Q: The target is a nucleotidyltransferase domain-containing protein from Actinomadura, or possibly one domain of it: MPLPLGGARCEDGGVRPREVAALAAARSMYHERPDYRVELLARTNLVTARLGGTLLARSRACLFVDEQDHGLAVYFPEEAVDFARLEPTGRRTVCPFKGEAVHWRASGGGGPGIAWAYPEPFPQVARLAGHVAFDLDAVGVTLGAGVFTGVRP

The starting minibinder is: QLELLKKILKSGRKPIDKEDLLRLIEEAEELEKEEEEEEGRERFEIRISRKGKNRYYVEVIVQ

Predicted structure:
Amino acid sequence: MPLPLGGARCEDGGVRPREVAALAAARSMYHERPDYRVELLARTNLVTARLGGTLLARSRACLFVDEQDHGLAVYFPEEAVDFARLEPTGRRTVCPFKGEAVHWRASGGGGPGIAWAYPEPFPQVARLAGHVAFDLDAVGVTLGAGVFTGVRP
Amino acid sequence: QLELLKKILKSGRKPIDKEDLLRLIEEAEELEKEEEEEEGRERFEIRISRKGKNRYYVEVIVQ
């Protein structure tokens, strides 16, 4: 069961979209670290993510995220992700520069989280919305031109 | 061009840092575009696995 988002926020029975954005911005550290870098690089590589032999995602529309003091992260458009292979963990975490993340593990196993997303990222990284990243310690990622065409060399 | 990819092919698996990995991704993107125009090129995949905070194993698999 996810933790509730602060009970005081429910004074009028809901939080308006502008109030949600303001709360997200107020929680970010960009005011204290305005030069903190999170660079989102859109590339057209054919990127494939697999957990063992199981295909989790494949896309030519990934974002490669180069964040200061972090390893590289690869984000897939959610439309390219096979969510039948994933189940929500219910865990929520907060990145001071990206926002609140939701997490998934492999379906049917009760294993560790292997994927995450920021459904409502801070405005500075708004393009992360609608994308899912996989833990490179658990999920194999390949780049491969022509691997999926029978007529390619 | 393709300098990092060629270096990895010659030396086998060696860990690289994030900056080199990003350059490799860019090189692979360029190769993919060229592959559409050139018949007979070998197909390859680049597998990426994390070794540490700023270290990545990269394996090039030729088919």

Where do they meet?

A: Binder helix 2 lies across target F64, L72 and L143, while its K18, E29 and E32 form salt bridges with target D66, R43 and R60, respectively. Binder strand 2 pairs with the target backbone at V141 and L143. All structures here, and every gain, loss or tie, are computed estimates rather than measurements. Each candidate is built on and compared with the reference, the best design so far.

Q: What does E35Q+R50K do?

A: It ranks about the same, so the start remains the reference. In a binder loop, E35 has no steady partner, whereas Q35 touches target G146 and hydrogen-bonds to the V147 backbone. On strand 2, lysine rests against target L136 just as arginine does.

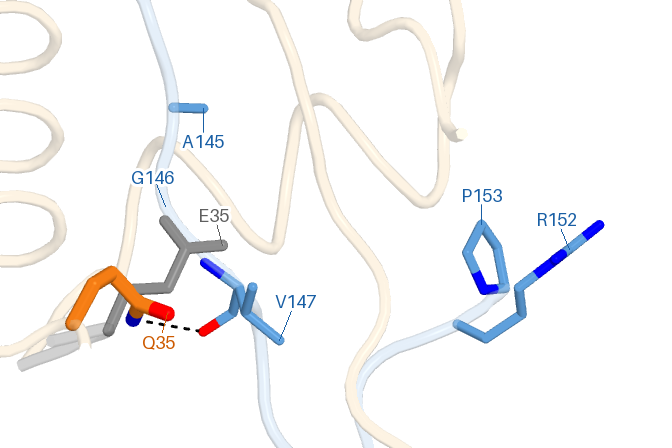
E35Q beside target A145, G146, V147, R152 and P153, with the old side chain gray, the new one orange and target residues blue. Only one of the repeated predictions is pictured each time, with dashes for its possible hydrogen bonds; the text goes by what most predictions agree on, which may be fewer bonds.

Q: And E26R+Y57L, in helix 2 and strand 3?

A: This is a better predicted binder and becomes the reference. Local contacts don't explain why: R26 puts a positive charge near target R43, where glutamate seems more suitable, and neither residue at binder position 57 steadily touches the target. The pose shifts, however, bringing binder L9 and L31 against target F148 and binder E42 into a salt bridge with target R152, which may help.

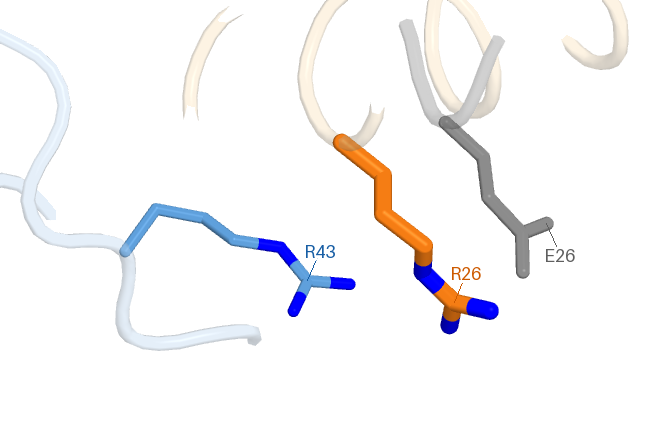
E26R next to target R43.

Q: How does K18R+R50K fare?

A: It ranks level and is not kept. Binder R18 retains the salt bridge to target D66 but lacks lysine's hydrogen bonds to the target backbone at E67 and H70. Binder K50 now bonds to that H70 backbone, perhaps compensating.

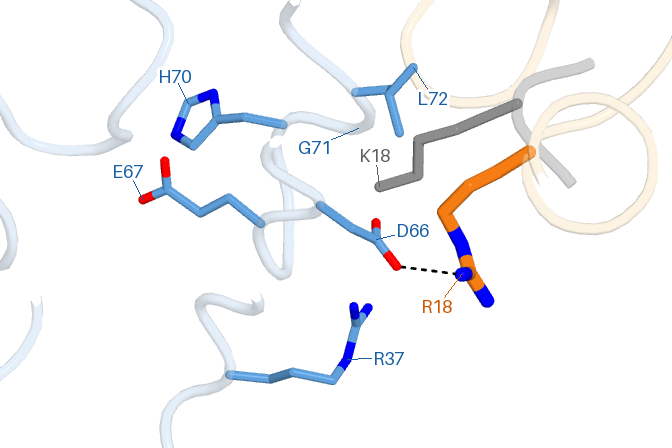
K18R among target R37, D66, E67, H70, G71 and L72.

Q: What about L21V+R41Y?

A: The ranking is essentially unchanged, and the reference stays. The shorter valine in helix 2 still reaches target L72. In the loop, tyrosine lies against target V147 and T149 as arginine does, suggesting that this contact needs no charge.

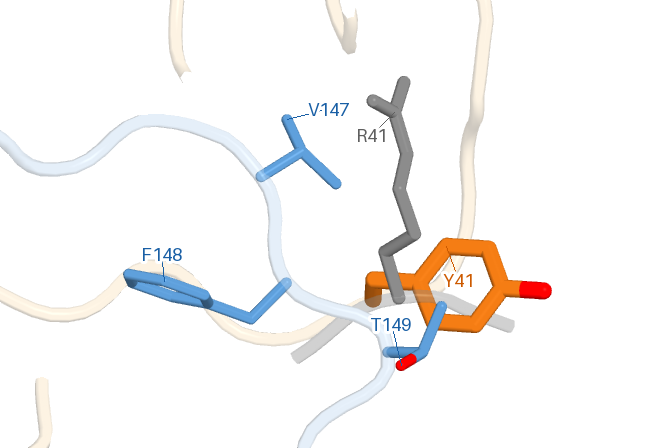
R41Y beside target V147, F148 and T149.

Q: And E45Y+Y56I, in strands 2 and 3?

A: That candidate ranks worse and is dropped. Binder Y45 settles against target G144, which glutamate only grazes, but I56 cannot make tyrosine's hydrogen bond to the target L72 backbone. Binder L9 and L31 also leave target F148. Either loss could matter.

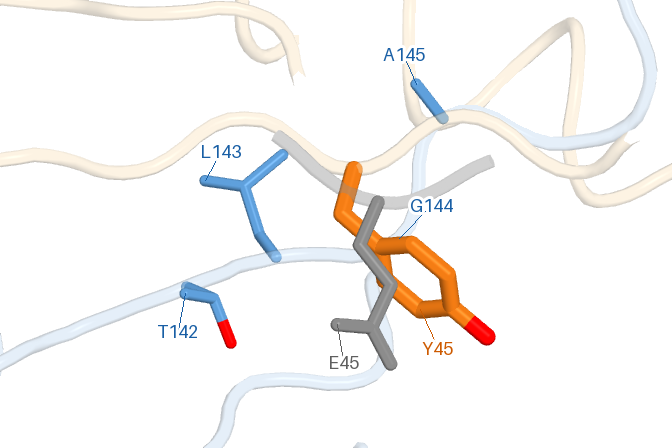
E45Y along target T142, L143, G144 and A145.

Q: What happens with I25W+F44K?

A: It ranks alongside the reference, which stands. Tryptophan in helix 2 keeps isoleucine's contacts and adds target L72 and V74. On strand 2, K44 preserves phenylalanine's backbone pairing with target G146 and contact with F148, trading V147 for A145. Binder L9 and L31 lose target F148, possibly offsetting the extra packing.

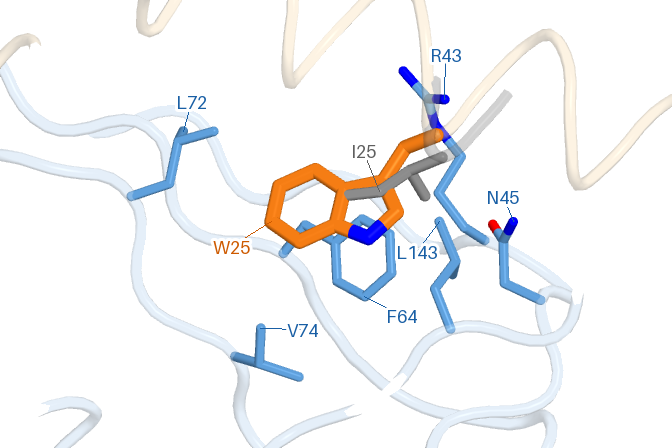
I25W among target R43, N45, F64, L72, V74 and L143.

Q: How about L31V+E35Q?

A: It is a comparable predicted binder and is not adopted. Shortening L31 in helix 2 removes its contact with target F148. Binder E35 already touches target V147, and glutamine adds a hydrogen bond to that backbone, again without a net benefit for the pair.

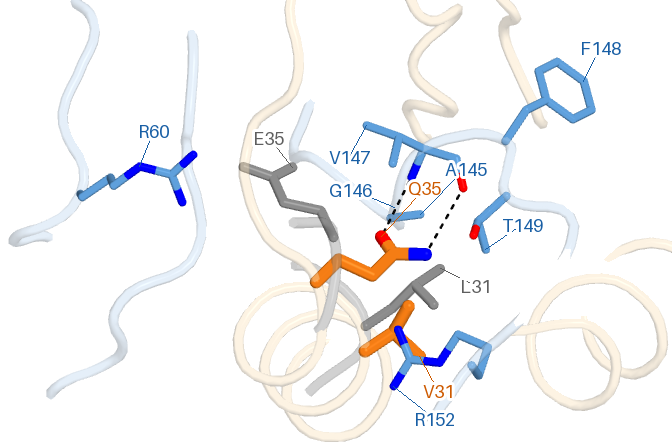
E35Q and L31V near target R60, A145 to T149, and R152.

Q: What comes of L21A+E38K?

A: The result is a poorer predicted binder, so neither substitution stays. Unlike leucine or valine, alanine scarcely reaches target L72, and the loop's K38 loses glutamate's hydrogen bond to target T149. Thinner hydrophobic packing and the missing bond are both plausible causes.

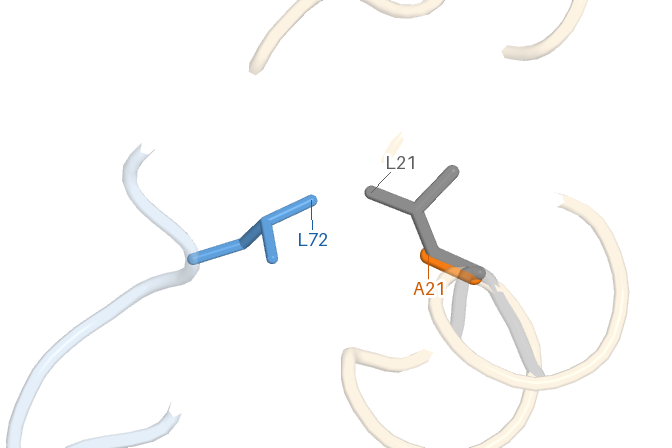
L21A opposite target L72.

Q: And A28Y+R50H?

A: It ranks worse and is set aside. In helix 2, A28 only brushes target N45, while tyrosine reaches target L143 and G144. Histidine exchanges arginine's contact with target L136 for a hydrogen bond to D137. Binder L9 and L31 come off target F148, so fitting the new rings may disturb packing elsewhere.

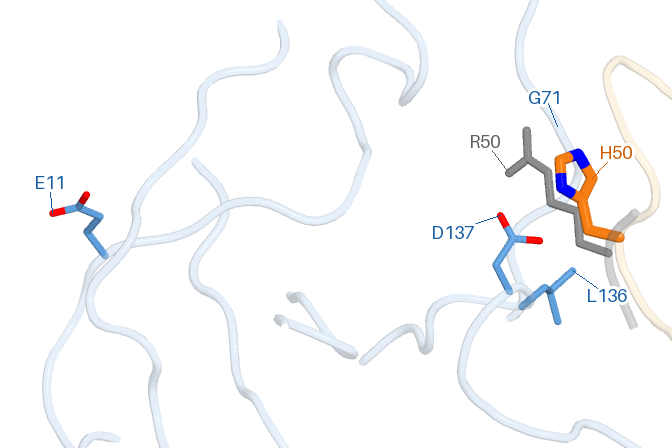
R50H with target E11, G71, L136 and D137.

Q: Where does R50A+K53V rank?

A: About even, leaving the reference in place. Alanine gives up most of arginine's contact with target L136, and binder loop position 53 hardly meets the target as lysine or valine. Neither long, charged side chain appears essential.

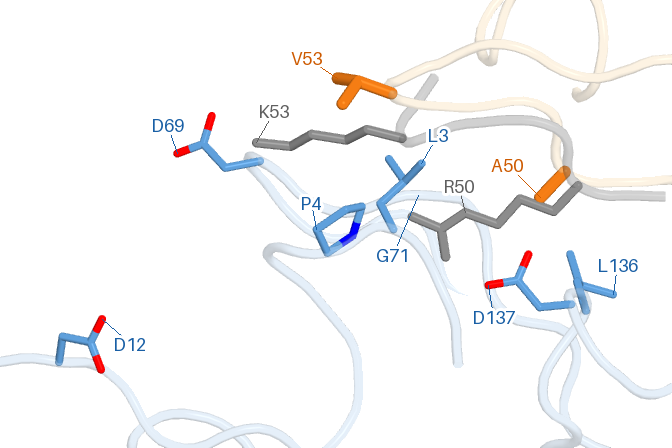
R50A and K53V with target L3, D69, G71, L136 and D137.

Q: What does A28S+R47K do?

A: It ranks better and becomes the reference, carrying E26R+Y57L along. Serine's small hydroxyl group hydrogen-bonds to target N45, which alanine's methyl cannot do. On strand 2, K47 lies against target T142 as arginine does. Binder I25 also gains contact with target R43, and binder E35 bonds to the target V147 backbone. The serine bond is an appealing explanation, but neither substitution is tested alone.

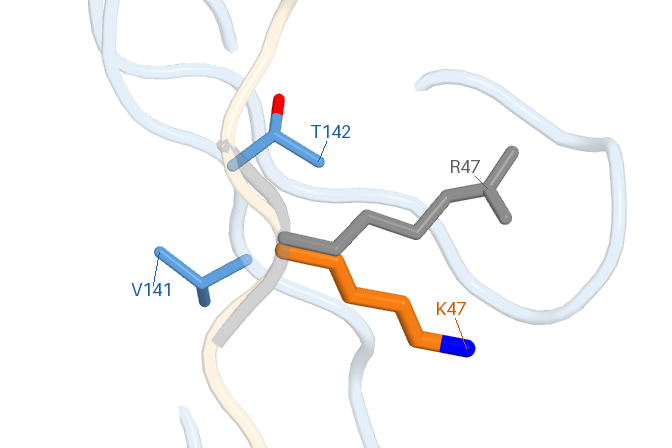
R47K beside target V141 and T142.

Q: And L22E+R26M, both in helix 2?

A: There is no appreciable change in rank, so the reference holds. E22 keeps leucine's contacts with target D66 and L72 but brings a negative charge near that aspartate. M26 still touches target R43, without arginine's like charge. One repulsion may simply replace another.

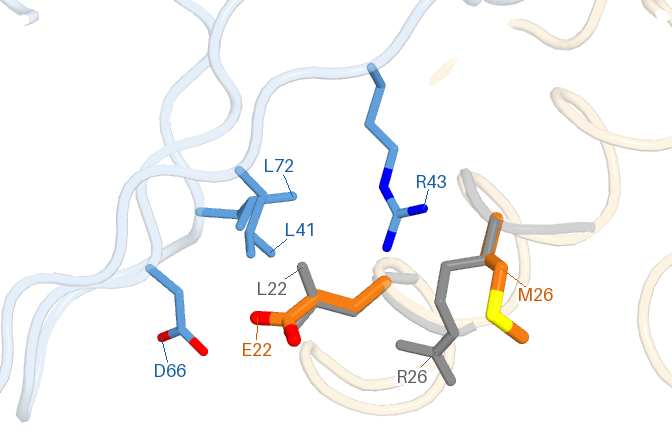
L22E and R26M facing target L41, R43, D66 and L72.

Q: How does K33Y+E35P turn out?

A: This pair makes a poorer predicted binder and is discarded. In helix 2, K33 only skims target T44, whereas tyrosine meets V147. Proline loses glutamate's hydrogen bond to the target V147 backbone, and binder E32 loses its bond to the target L46 backbone. Proline's rigidity may also reshape the loop.

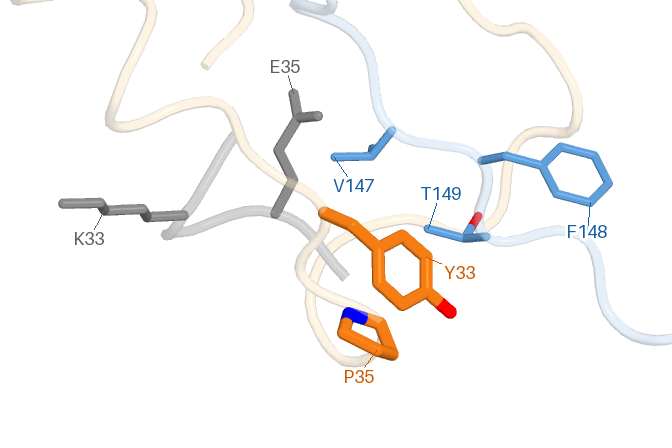
K33Y and E35P near target V147, F148 and T149, with the old binder laid onto the new pose.

Q: What about R50P+V62I?

A: It ranks worse, leaving the reference unchanged. Proline contacts target L136 and D137, which arginine only grazes in this reference, and I62 on strand 3 keeps valine's contact with target F148. Proline lacks a backbone NH and may distort strand 2. Binder E42 also loses its salt bridge to target R152.

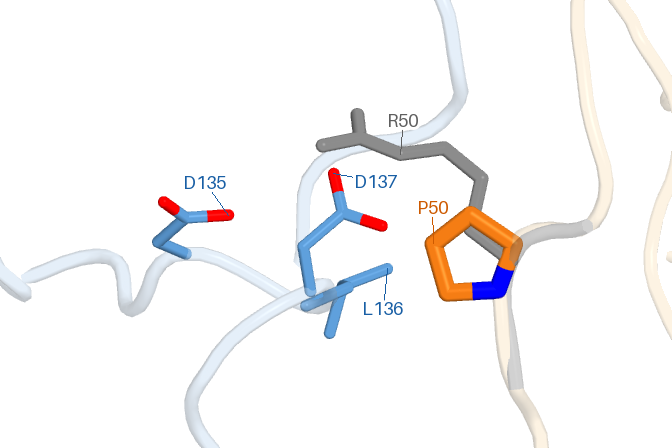
R50P beside target D135, L136 and D137.

Q: And E42N+F44V?

A: A poorer predicted binder results, and it is not kept. In the loop, neutral N42 retains backbone pairing with target F148 but cannot form glutamate's salt bridge to R152. V44 still touches target F148 but lacks phenylalanine's packing against G146 and V147. Since backbone pairing survives, the lost side-chain contacts may be responsible.

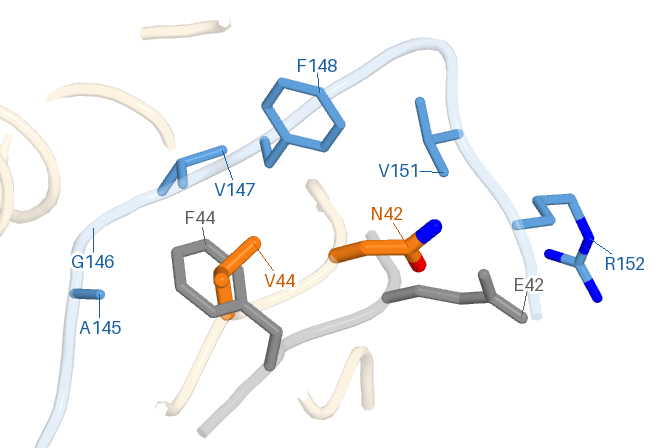
F44V and E42N with target A145 to F148, V151 and R152.

Q: How does L9V+L22I compare?

A: It ranks worse than the reference, which remains. In helix 1, leucine reaches target F148, while the shorter valine merely brushes the target's last few residues. I22 keeps leucine's contacts and adds target L41. The cost may lie in the lost aromatic contact, or in binder E42 again losing target R152.

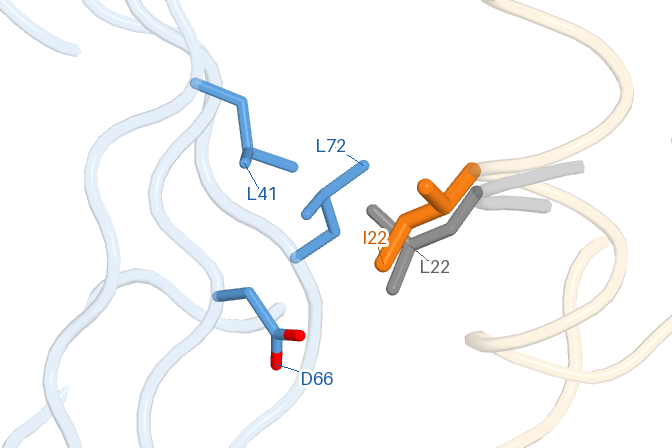
L22I against target L41, D66 and L72.

Q: What happens with I25L+I46S?

A: It ranks far worse and is rejected. L25 keeps isoleucine's contact with target F64 and trades R43 for L143. S46 retains backbone pairing with target L143, so direct contacts hardly explain so large a drop. Replacing a hydrophobic, strand-favoring isoleucine with serine may loosen strand 2 and the preceding loop, where binder E35 and E42 lose their bonds to target V147 and R152. I25L could also contribute.

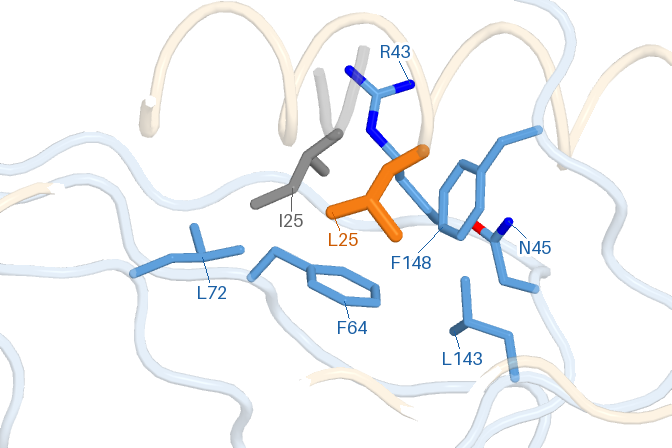
I25L among target R43, N45, F64, L72, L143 and F148.

Q: Which design ranks best overall?

A: The one carrying E26R+A28S+R47K+Y57L, a better predicted binder than the start, with a confidently modelled interface: QLELLKKILKSGRKPIDKEDLLRLIRESEELEKEEEEEEGRERFEIKISRKGKNRYLVEVIVQ

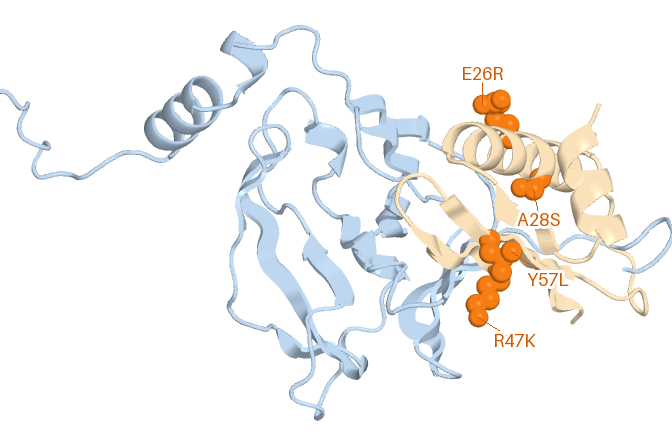
The whole final complex, with the target pale blue, the binder pale orange and side chains that differ from the start as orange spheres.

Q: What does this target want from a binder?

A: The predictions favor backbone pairing from binder positions 42, 44, 46 and 48 to target F148, G146, L143 and V141, supported by hydrophobic side chains. Binder L9, F44, V60 and V62 gather around target F148, while binder L21, L22 and I25 cover target L72 and F64.

Around that core, they favor matched polar groups: a positive residue at binder position 18 for target D66, and glutamates at 29, 32 and 42 for target R43, R60 and R152. A small hydroxyl at binder position 28 suits target N45, and binder Y56 bonds to the target L72 backbone. Binder position 50 tolerates lysine or alanine, 21 valine, and 25 tryptophan.

Because substitutions come in pairs, individual blame is uncertain. Still, the predictions discourage serine at binder position 46, proline at 35 or 50, a bulky ring at 28, alanine at 21, smaller residues at 9, 44 or 56, and loss of the charge at 42. An added contact alone does not reliably make a better predicted binder.